The target is a Bet v I/major latex protein domain-containing protein from the legume family, Fabaceae; the sequence shown may be just one domain of it.

Target sequence: MTLTGKESVELGIQTPADKFFSSLVNQLLDFQSVSDHVHEAKLHKGDGHSIGSVKQWTYTMDGKVATCQENFEAIDEQNKTLTFNLFGGDVSPQYKTLKAHLKVMDKGNRRGAIAKWTYEYEKLREDIAPPWAYLDLTTTFTKDLDAYLIKA

Starting minibinder, 67 residues: MRKIRRFRYRGFDVTVEYDSDPVPQQRIALSNDEYPEGYIFSAYPGEELTDEEILALLRRVLRVIRR

Computed backbone of the complex, before any changes:
């Protein structure tokens, strides 16, 4: 019936908003060292910092090794928003489009930040689940990245 | 039509909110004194989750946020 939708999670992090956002824009970290669920994050095209850069990911999701490619679609440093397109690998058999939106928000006068991830999708068929596995993996990755950045 | 349920689950205050109008939307929020900002799940448009689906989501979330 409905093939399109948006699903989001918000969670608190201890890392300041600018630092968390910058780590994902710059993508200079060895993400295999950040999270046990990430097995490879390899620059495929471009410089890794700009619109159109493509990165190849290998990860564990729902207990299975999966892959995808991602490219930046939009970066707004002032508002701390990012949009990634996800495609190829295990994504394309399920979703015509899959986009991850990040917004990182200051907590006003408190330490840390709030990370909000929104998956915007169009399924290939009605019997395909919404991208809940991607939300779960992204939540785990956000917690892992937060812990990594606090130690650094 | 808007439905709100609140309960405690394994040390968290949980709010489950479903609103069918104008577009179906499901929201689930968890928080406690240790995690005051907590964790918020939203689906838009989203189907109303069954109790079993809600419990499954809560179990998965707690494994992640208590690591």
């Amino acid at each position: 019936m409905t093939l399109t939708g948006k699903e989001s999670v918000e969670l608190g992090i201890q890392t300041p908003a600018d630092k968390f956002f910058s780590s994902l824009v710059n993508q200079l970290l060895d993400f295999q060292s950040v999270s046990d669920h990430v097995h490879e994050a390899k620059l495929h095209k471009g410089d890794g910092h700009s619109i159109g850069s493509v990165k190849q990911w290998t990860y564990t999701m729902d207990g299975k090794v999966a892959t995808c490619q991602e490219n930046f679609e939009a970066i707004d440093e002032q508002n701390k928003t990012l949009t990634f397109n996800l495609f190829g690998g295990d994504v394309s058999p399920q979703y015509k489009t899959l986009k991850a939106h990040l917004k990182v928000m200051d907590k006003g006068n408190r330490r840390g930040a709030i990370a909000k991830w929104t998956y915007e999708y169009e399924k290939l068929r009605e019997d395909i689940a919404p991208p809940w596995a991607y939300l779960d993996l992204t939540t785990t990755f956000t917690k892992d990245l937060d812990a990594y950045l606090i130690k650094a | 039509m808007r439905k709100i349920r609140r309960f405690r689950y394994r040390g968290f205050d949980v709010t489950v909110e479903y609103d069918s109008d104008p577009v179906p939307q499901q929201r689930i929020a968890l928080s406690n004194d240790e995690y005051p900002e907590g964790y918020i799940f939203s689906a838009y448009p989203g189907e109303e989750l069954t109790d079993e689906e809600i419990l499954a989501l809560l179990r998965r979330v707690l494994r992640v946020i208590r690591r």

The site comprises a target strand, K6 to G12, a helix face from W132 to D144, and nearby loops. The binder pairs its fourth strand with the target strand and lays its helix against the target helix. All complexes described here are computed models, so the binding outcomes are predictions rather than measurements. Each trial alters the best design so far and is compared with it.

Trial 1. On the binder's pairing strand, Y39 rests against target V9 and T139, and F41 against target E7 and L135. What do Y39I and F41L do together?

Prediction: The pair ranks higher and is carried forward. I39 grazes target V9, E10 and L11, L41 meets target V9 and W132, and binder A43 loses contact with target E7. Smaller aliphatic side chains may fit better than rings, though neither substitution can be credited alone.

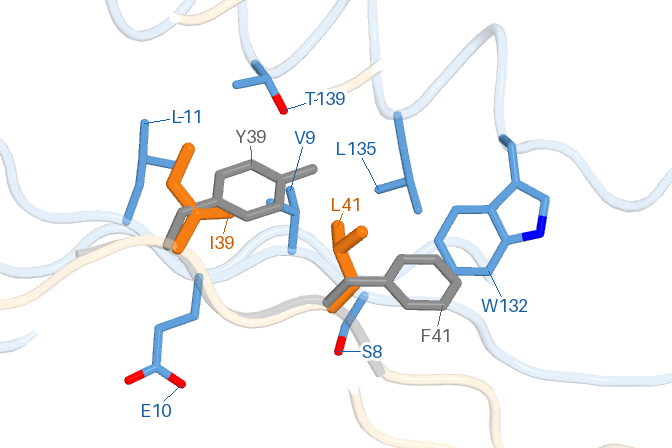
Y39I and F41L near target V9, W132 and L135, with old side chains gray, new ones orange and target residues blue. Throughout, dashed lines are the polar contacts of just the one model drawn; the description keeps to bonds found in a majority of the models.

Trial 2. R60, on the binder helix, forms salt bridges with target D62 and D136. How does R60L fare?

Prediction: It ranks far lower, with no reliable placement on the target. Leucine cannot form salt bridges, which probably explains the loss.

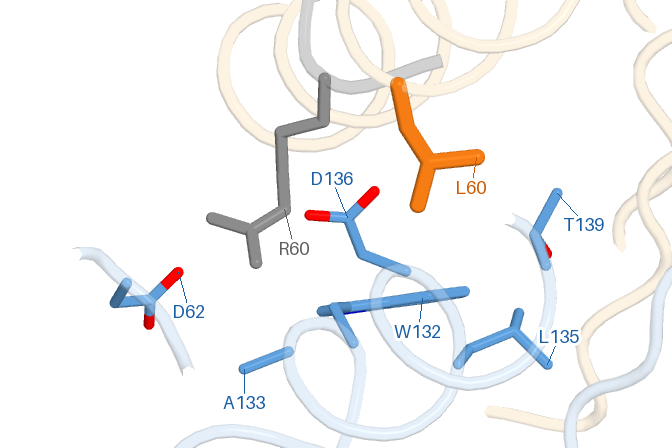
R60L near target D62 and D136.

Trial 3. Binder L41 contacts target V9 and W132, while binder R60 pairs with the two aspartates. What follows from L41V with R60T?

Prediction: The combination is damaging and leaves the binding geometry uncertain. Shorter hydrophobic reach and lost charge could both contribute.

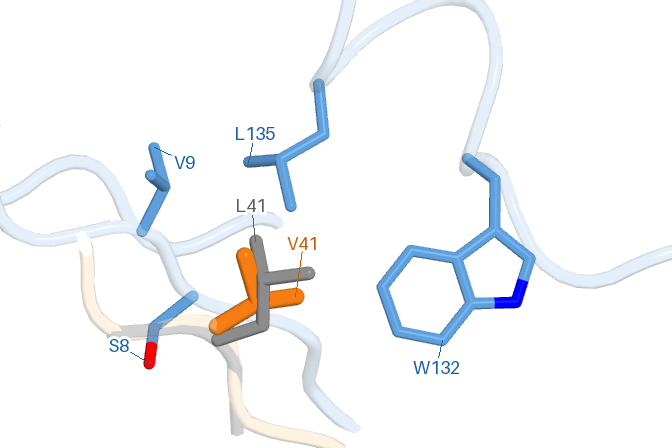
L41V near target V9 and W132.

Trial 4. I65, at the end of the binder helix, only brushes target K143. What if I65Q accompanies R60T at the salt-bridging position?

Prediction: This variant ranks far lower and has no dependable pose. Losing arginine is again a likely cause, but glutamine's share cannot be separated.

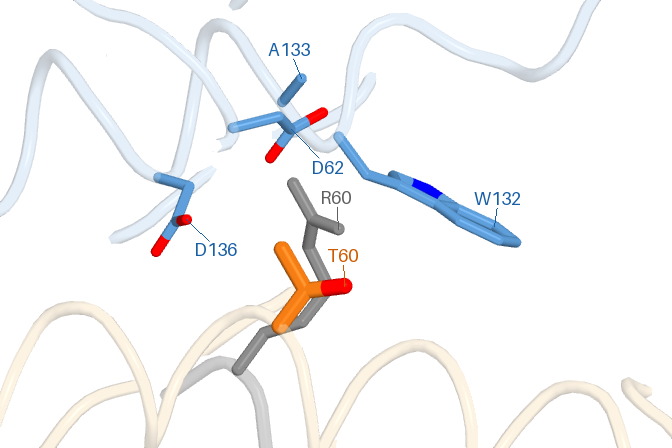
R60T near target D62 and D136.

Trial 5. Q25, on the binder's third strand, has no lasting target contact, and binder Y44 forms a backbone hydrogen bond with target K6. How do Q25E and Y44D compare?

Prediction: They are tolerated, ranking about the same, and are not kept. E25 still lacks a steady partner, D44 retains the bond, and binder I39 settles against target V9. A backbone bond plausibly has no need of the tyrosine ring.

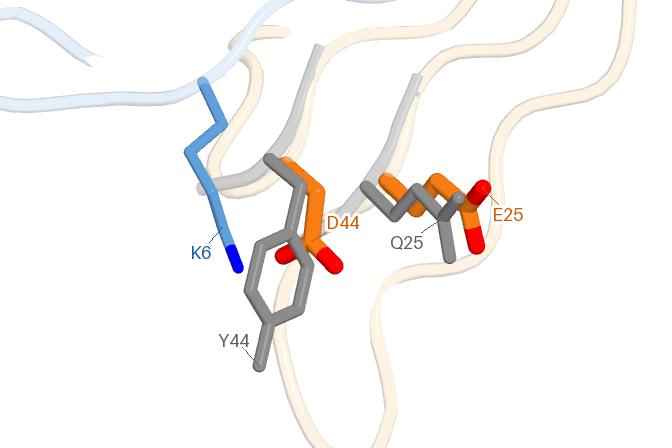
Q25E and Y44D, shown with target K6.

Trial 6. What does I65E alone do where the binder lightly touches target K143?

Prediction: The design ranks lower and cannot be placed with confidence. Glutamate might be expected to pair with lysine, so the contacts do not explain this result.

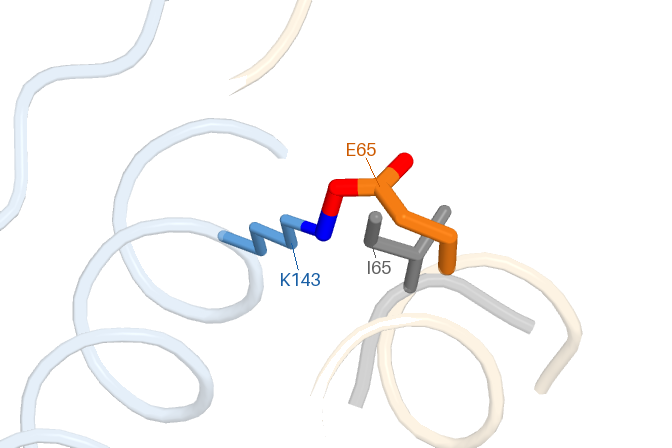
I65E near target K143.

Trial 7. L57, on the binder helix, lies against target W132. What is the effect of L57M?

Prediction: The ranking is essentially unchanged, and leucine stays. Methionine contacts the same tryptophan, suggesting that the two hydrophobic side chains serve similarly.

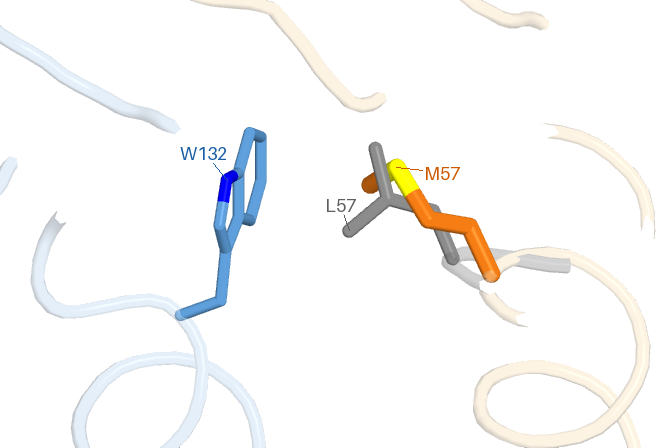
L57M near target W132.

Trial 8. Binder Y44 bonds through its backbone to target K6, and binder I65 skims target K143. What about Y44E with I65L?

Prediction: The pair is advantageous and joins the best design so far. E44 keeps the backbone bond, and L65 sits more fully against target K143. Binder I39 gains packing with target V9, while binder L41 loses target W132. Leucine's shape may suit the lysine's hydrocarbon stem, but its contribution is not isolated.

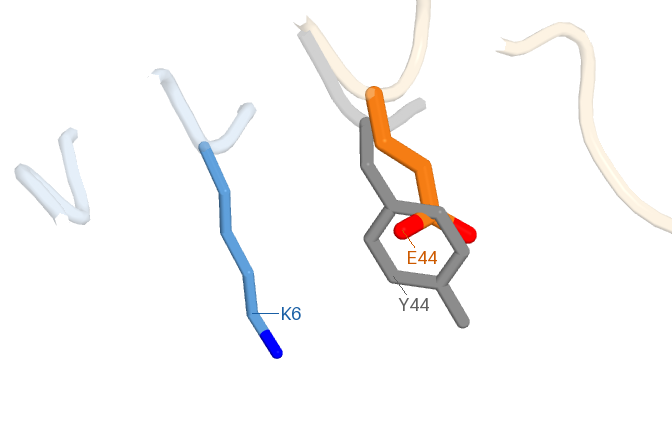
Y44E near target K6.

Trial 9. Binder I39 now contacts target V9 and L11, and binder S42 hydrogen-bonds to target S8, including backbone to backbone. How do I39W and S42Q fare?

Prediction: They rank far lower, and no convincing complex emerges. Both add bulk, which may obstruct strand pairing.

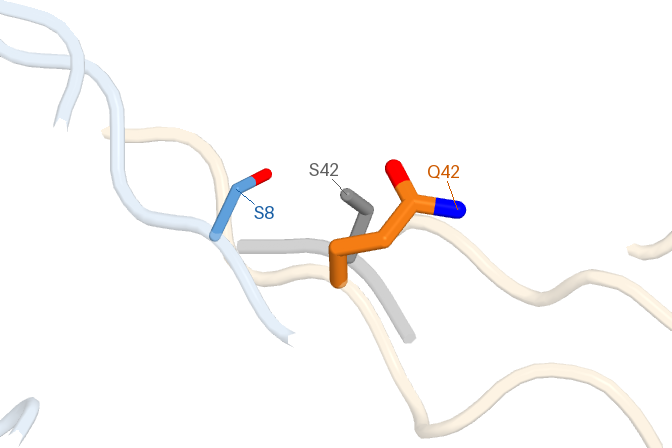
S42Q near target S8, with the variant laid onto the earlier design's pose.

Trial 10. F12, on the binder's second strand, has no consistent target contact, while V64 on its helix nestles against target D136, T139 and T140. What do F12Y and V64E do?

Prediction: Together they are severely damaging, leaving the pose unresolved. Crowding a carboxylate beside target D136 is a likely cause, although F12Y is not tested separately.

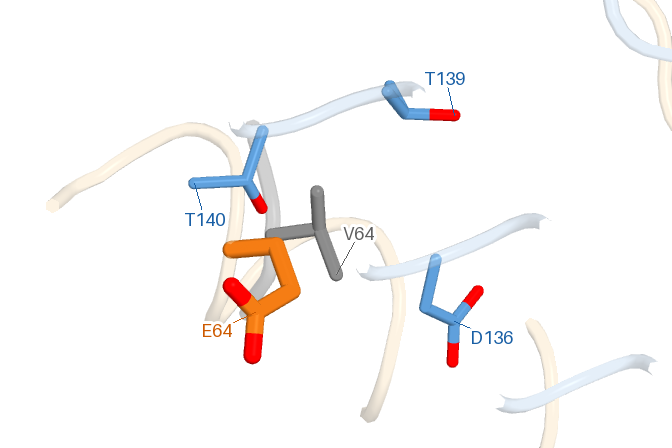
V64E near target D136, T139 and T140, superimposed on the earlier design's pose.

Trial 11. What happens when I39T changes the binder side chain lying against target V9 and L11?

Prediction: It ranks lower. T39 makes only glancing contact with target V9, E10 and L11. Threonine is branched like isoleucine but smaller and polar, so it probably covers this hydrophobic patch less well.

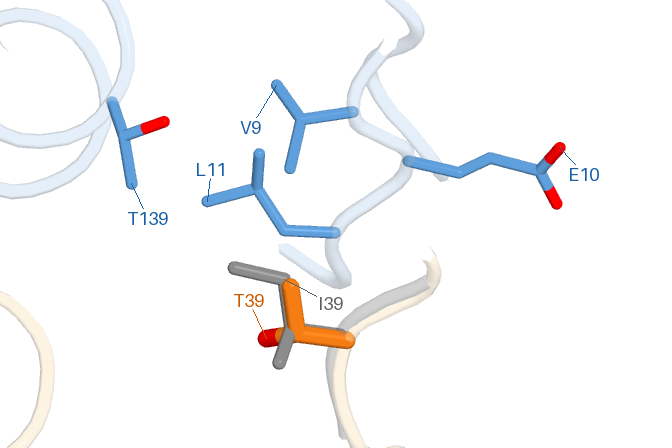
I39T near target V9, E10 and L11.

Trial 12. Binder S42 hydrogen-bonds across the paired strands to target S8. How does S42Y rank?

Prediction: It ranks far lower, without a trustworthy binding arrangement. Tyrosine offers the same backbone groups, so its large ring is the probable obstacle.

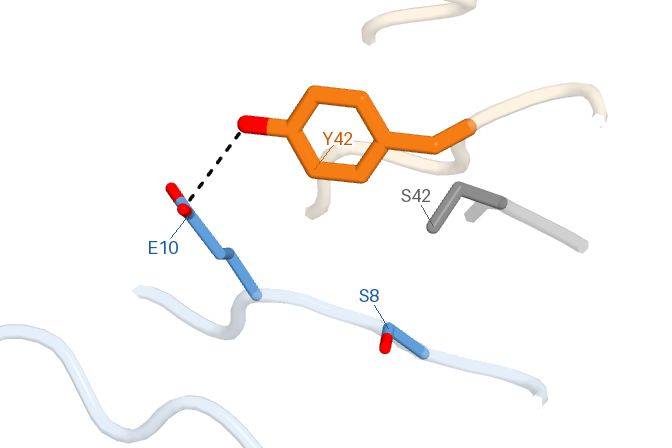
S42Y near target S8 and E10.

Trial 13. Binder L41 touches target V9, and binder E44 pairs with the backbone of target K6. What comes of L41F with E44L?

Prediction: The pair is strongly damaging, and the binder's position becomes uncertain. The restored ring may fit poorly, or leucine may suit the lysine's surroundings less well than glutamate, aspartate or tyrosine.

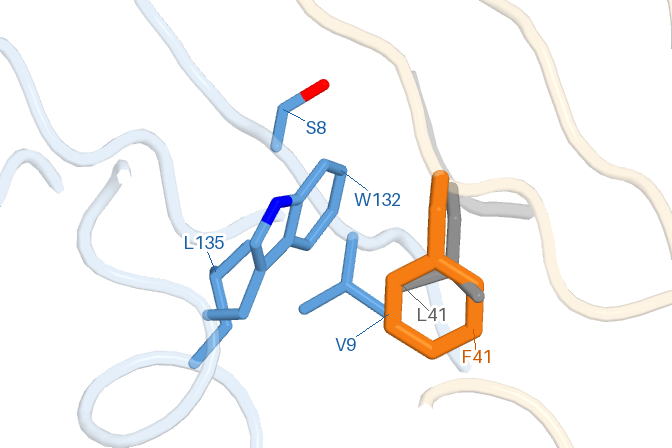
L41F near target V9, W132 and L135.

Trial 14. Binder R60 now leans on target W132 and forms a salt bridge with target D136. What if R60Y accompanies E44L, opposite target K6?

Prediction: The variant ranks much lower, with no well-defined pose. Tyrosine cannot replace arginine's charge, though E44L may also contribute.

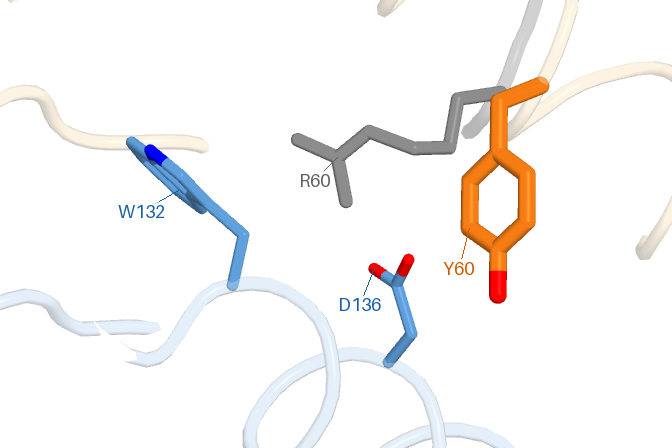
R60Y near target W132 and D136, overlaid on the earlier design's pose.

Trial 15. Binder S42 bonds to target S8, and binder V64 contacts target D136, T139 and T140. How do S42Y and V64T perform?

Prediction: They rank far lower and yield no reliable complex. S42Y is already very damaging alone, so this says little about V64T.

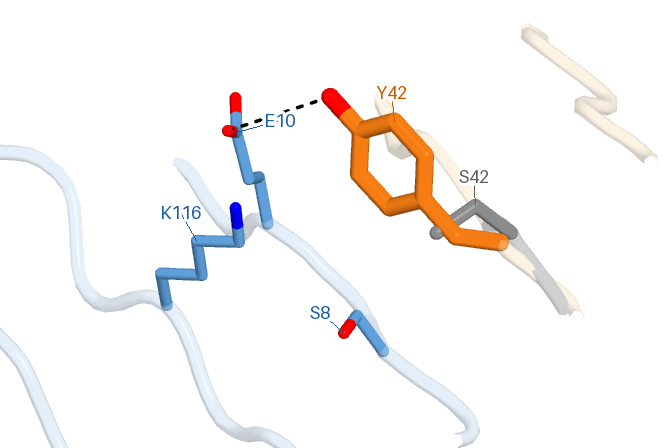
S42Y near target S8, E10 and K116.

Trial 16. What if S42Y, opposite target S8, is instead combined with I39Y, where the binder meets target V9 and L11?

Prediction: This too is highly damaging, with the placement in doubt. S42Y could account for the drop, obscuring any effect of restoring Y39.

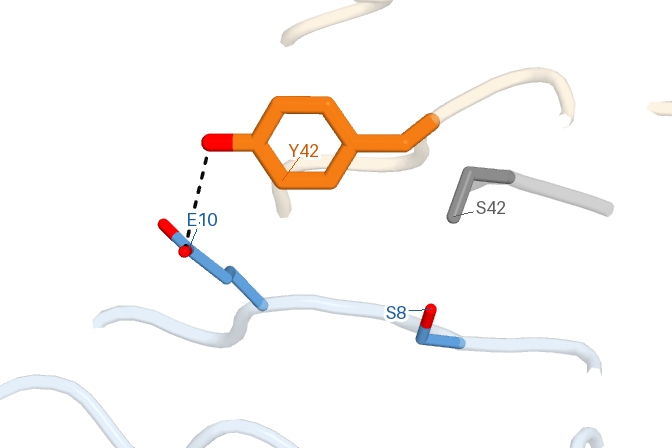
S42Y beside target S8 and E10.

Trial 17. Binder E44 bonds to the backbone of target K6, and binder R60 engages target W132 and D136. What do E44D and R60A bring?

Prediction: The design ranks far lower and lacks a clear pose. Since D44 is tolerated in trial 5, losing arginine's charge and reach is the likelier cause.

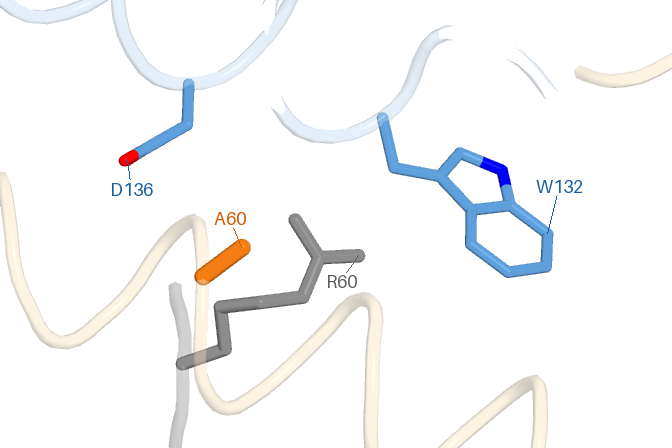
R60A near target W132 and D136.

Trial 18. In the best design so far, binder helix residue L57 has no persistent target contact. What does L57R do?

Prediction: It is strongly advantageous and is kept. R57 lies against target W132 and forms a salt bridge with target D136. Binder R60 gains contact with target A133, while binder E37 loses packing with target K107 and binder S42 keeps only its backbone bonding to target S8. Arginine probably suits this spot because it can cover the ring and reach the neighboring acid.

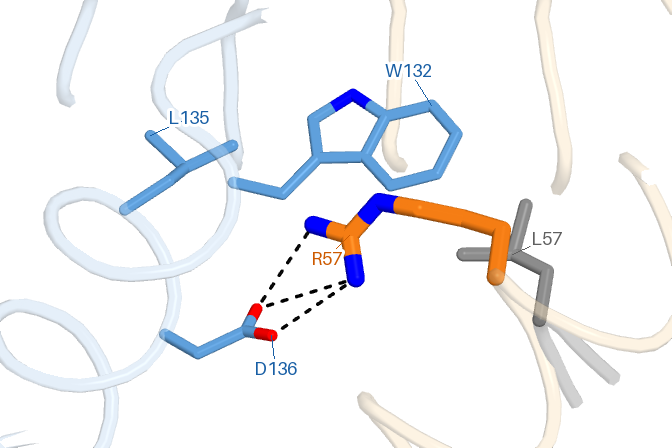
L57R near target W132, L135 and D136.

The best design overall carries Y39I, F41L, Y44E, L57R and I65L. It ranks far higher than the start, and its interface is predicted with confidence.

Final sequence: MRKIRRFRYRGFDVTVEYDSDPVPQQRIALSNDEYPEGIILSAEPGEELTDEEILARLRRVLRVLRR

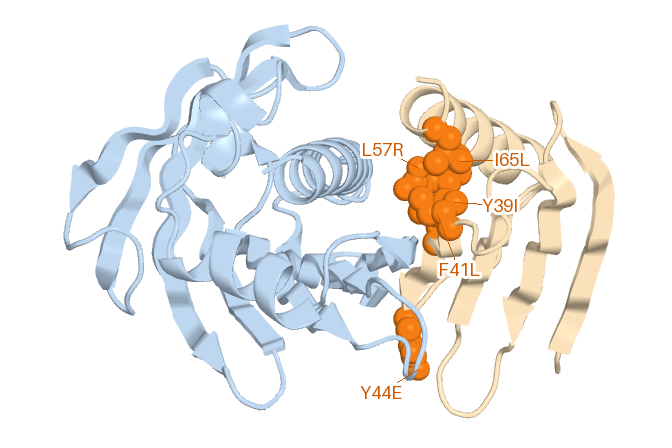
The final complex, with the target pale blue, the binder pale orange and side chains that differ from the start as orange spheres.

The predictions favor a binder strand whose backbone at positions 40, 42 and 44 pairs with target E10, S8 and K6. Along it, they favor medium-sized aliphatic side chains at 39 and 41 against target V9 and a small serine at 42, and they accept an acid at 44. On the binder helix, they favor arginines at 57 and 60 facing target W132 and D136, with valine at 64 against target D136 and T139. Leucine at 65 is supported only as part of a pair. Salt bridges from binder E37 to target K107 and R110, and from binder R67 to target D144, complete the modeled interface but are untested.

The clearest things to avoid in the binder are tyrosine at 42, threonine at 39, glutamate at 65 and loss of arginine at 60. Paired substitutions also argue, less firmly, against aromatic rings at 39 and 41 and an acid at 64.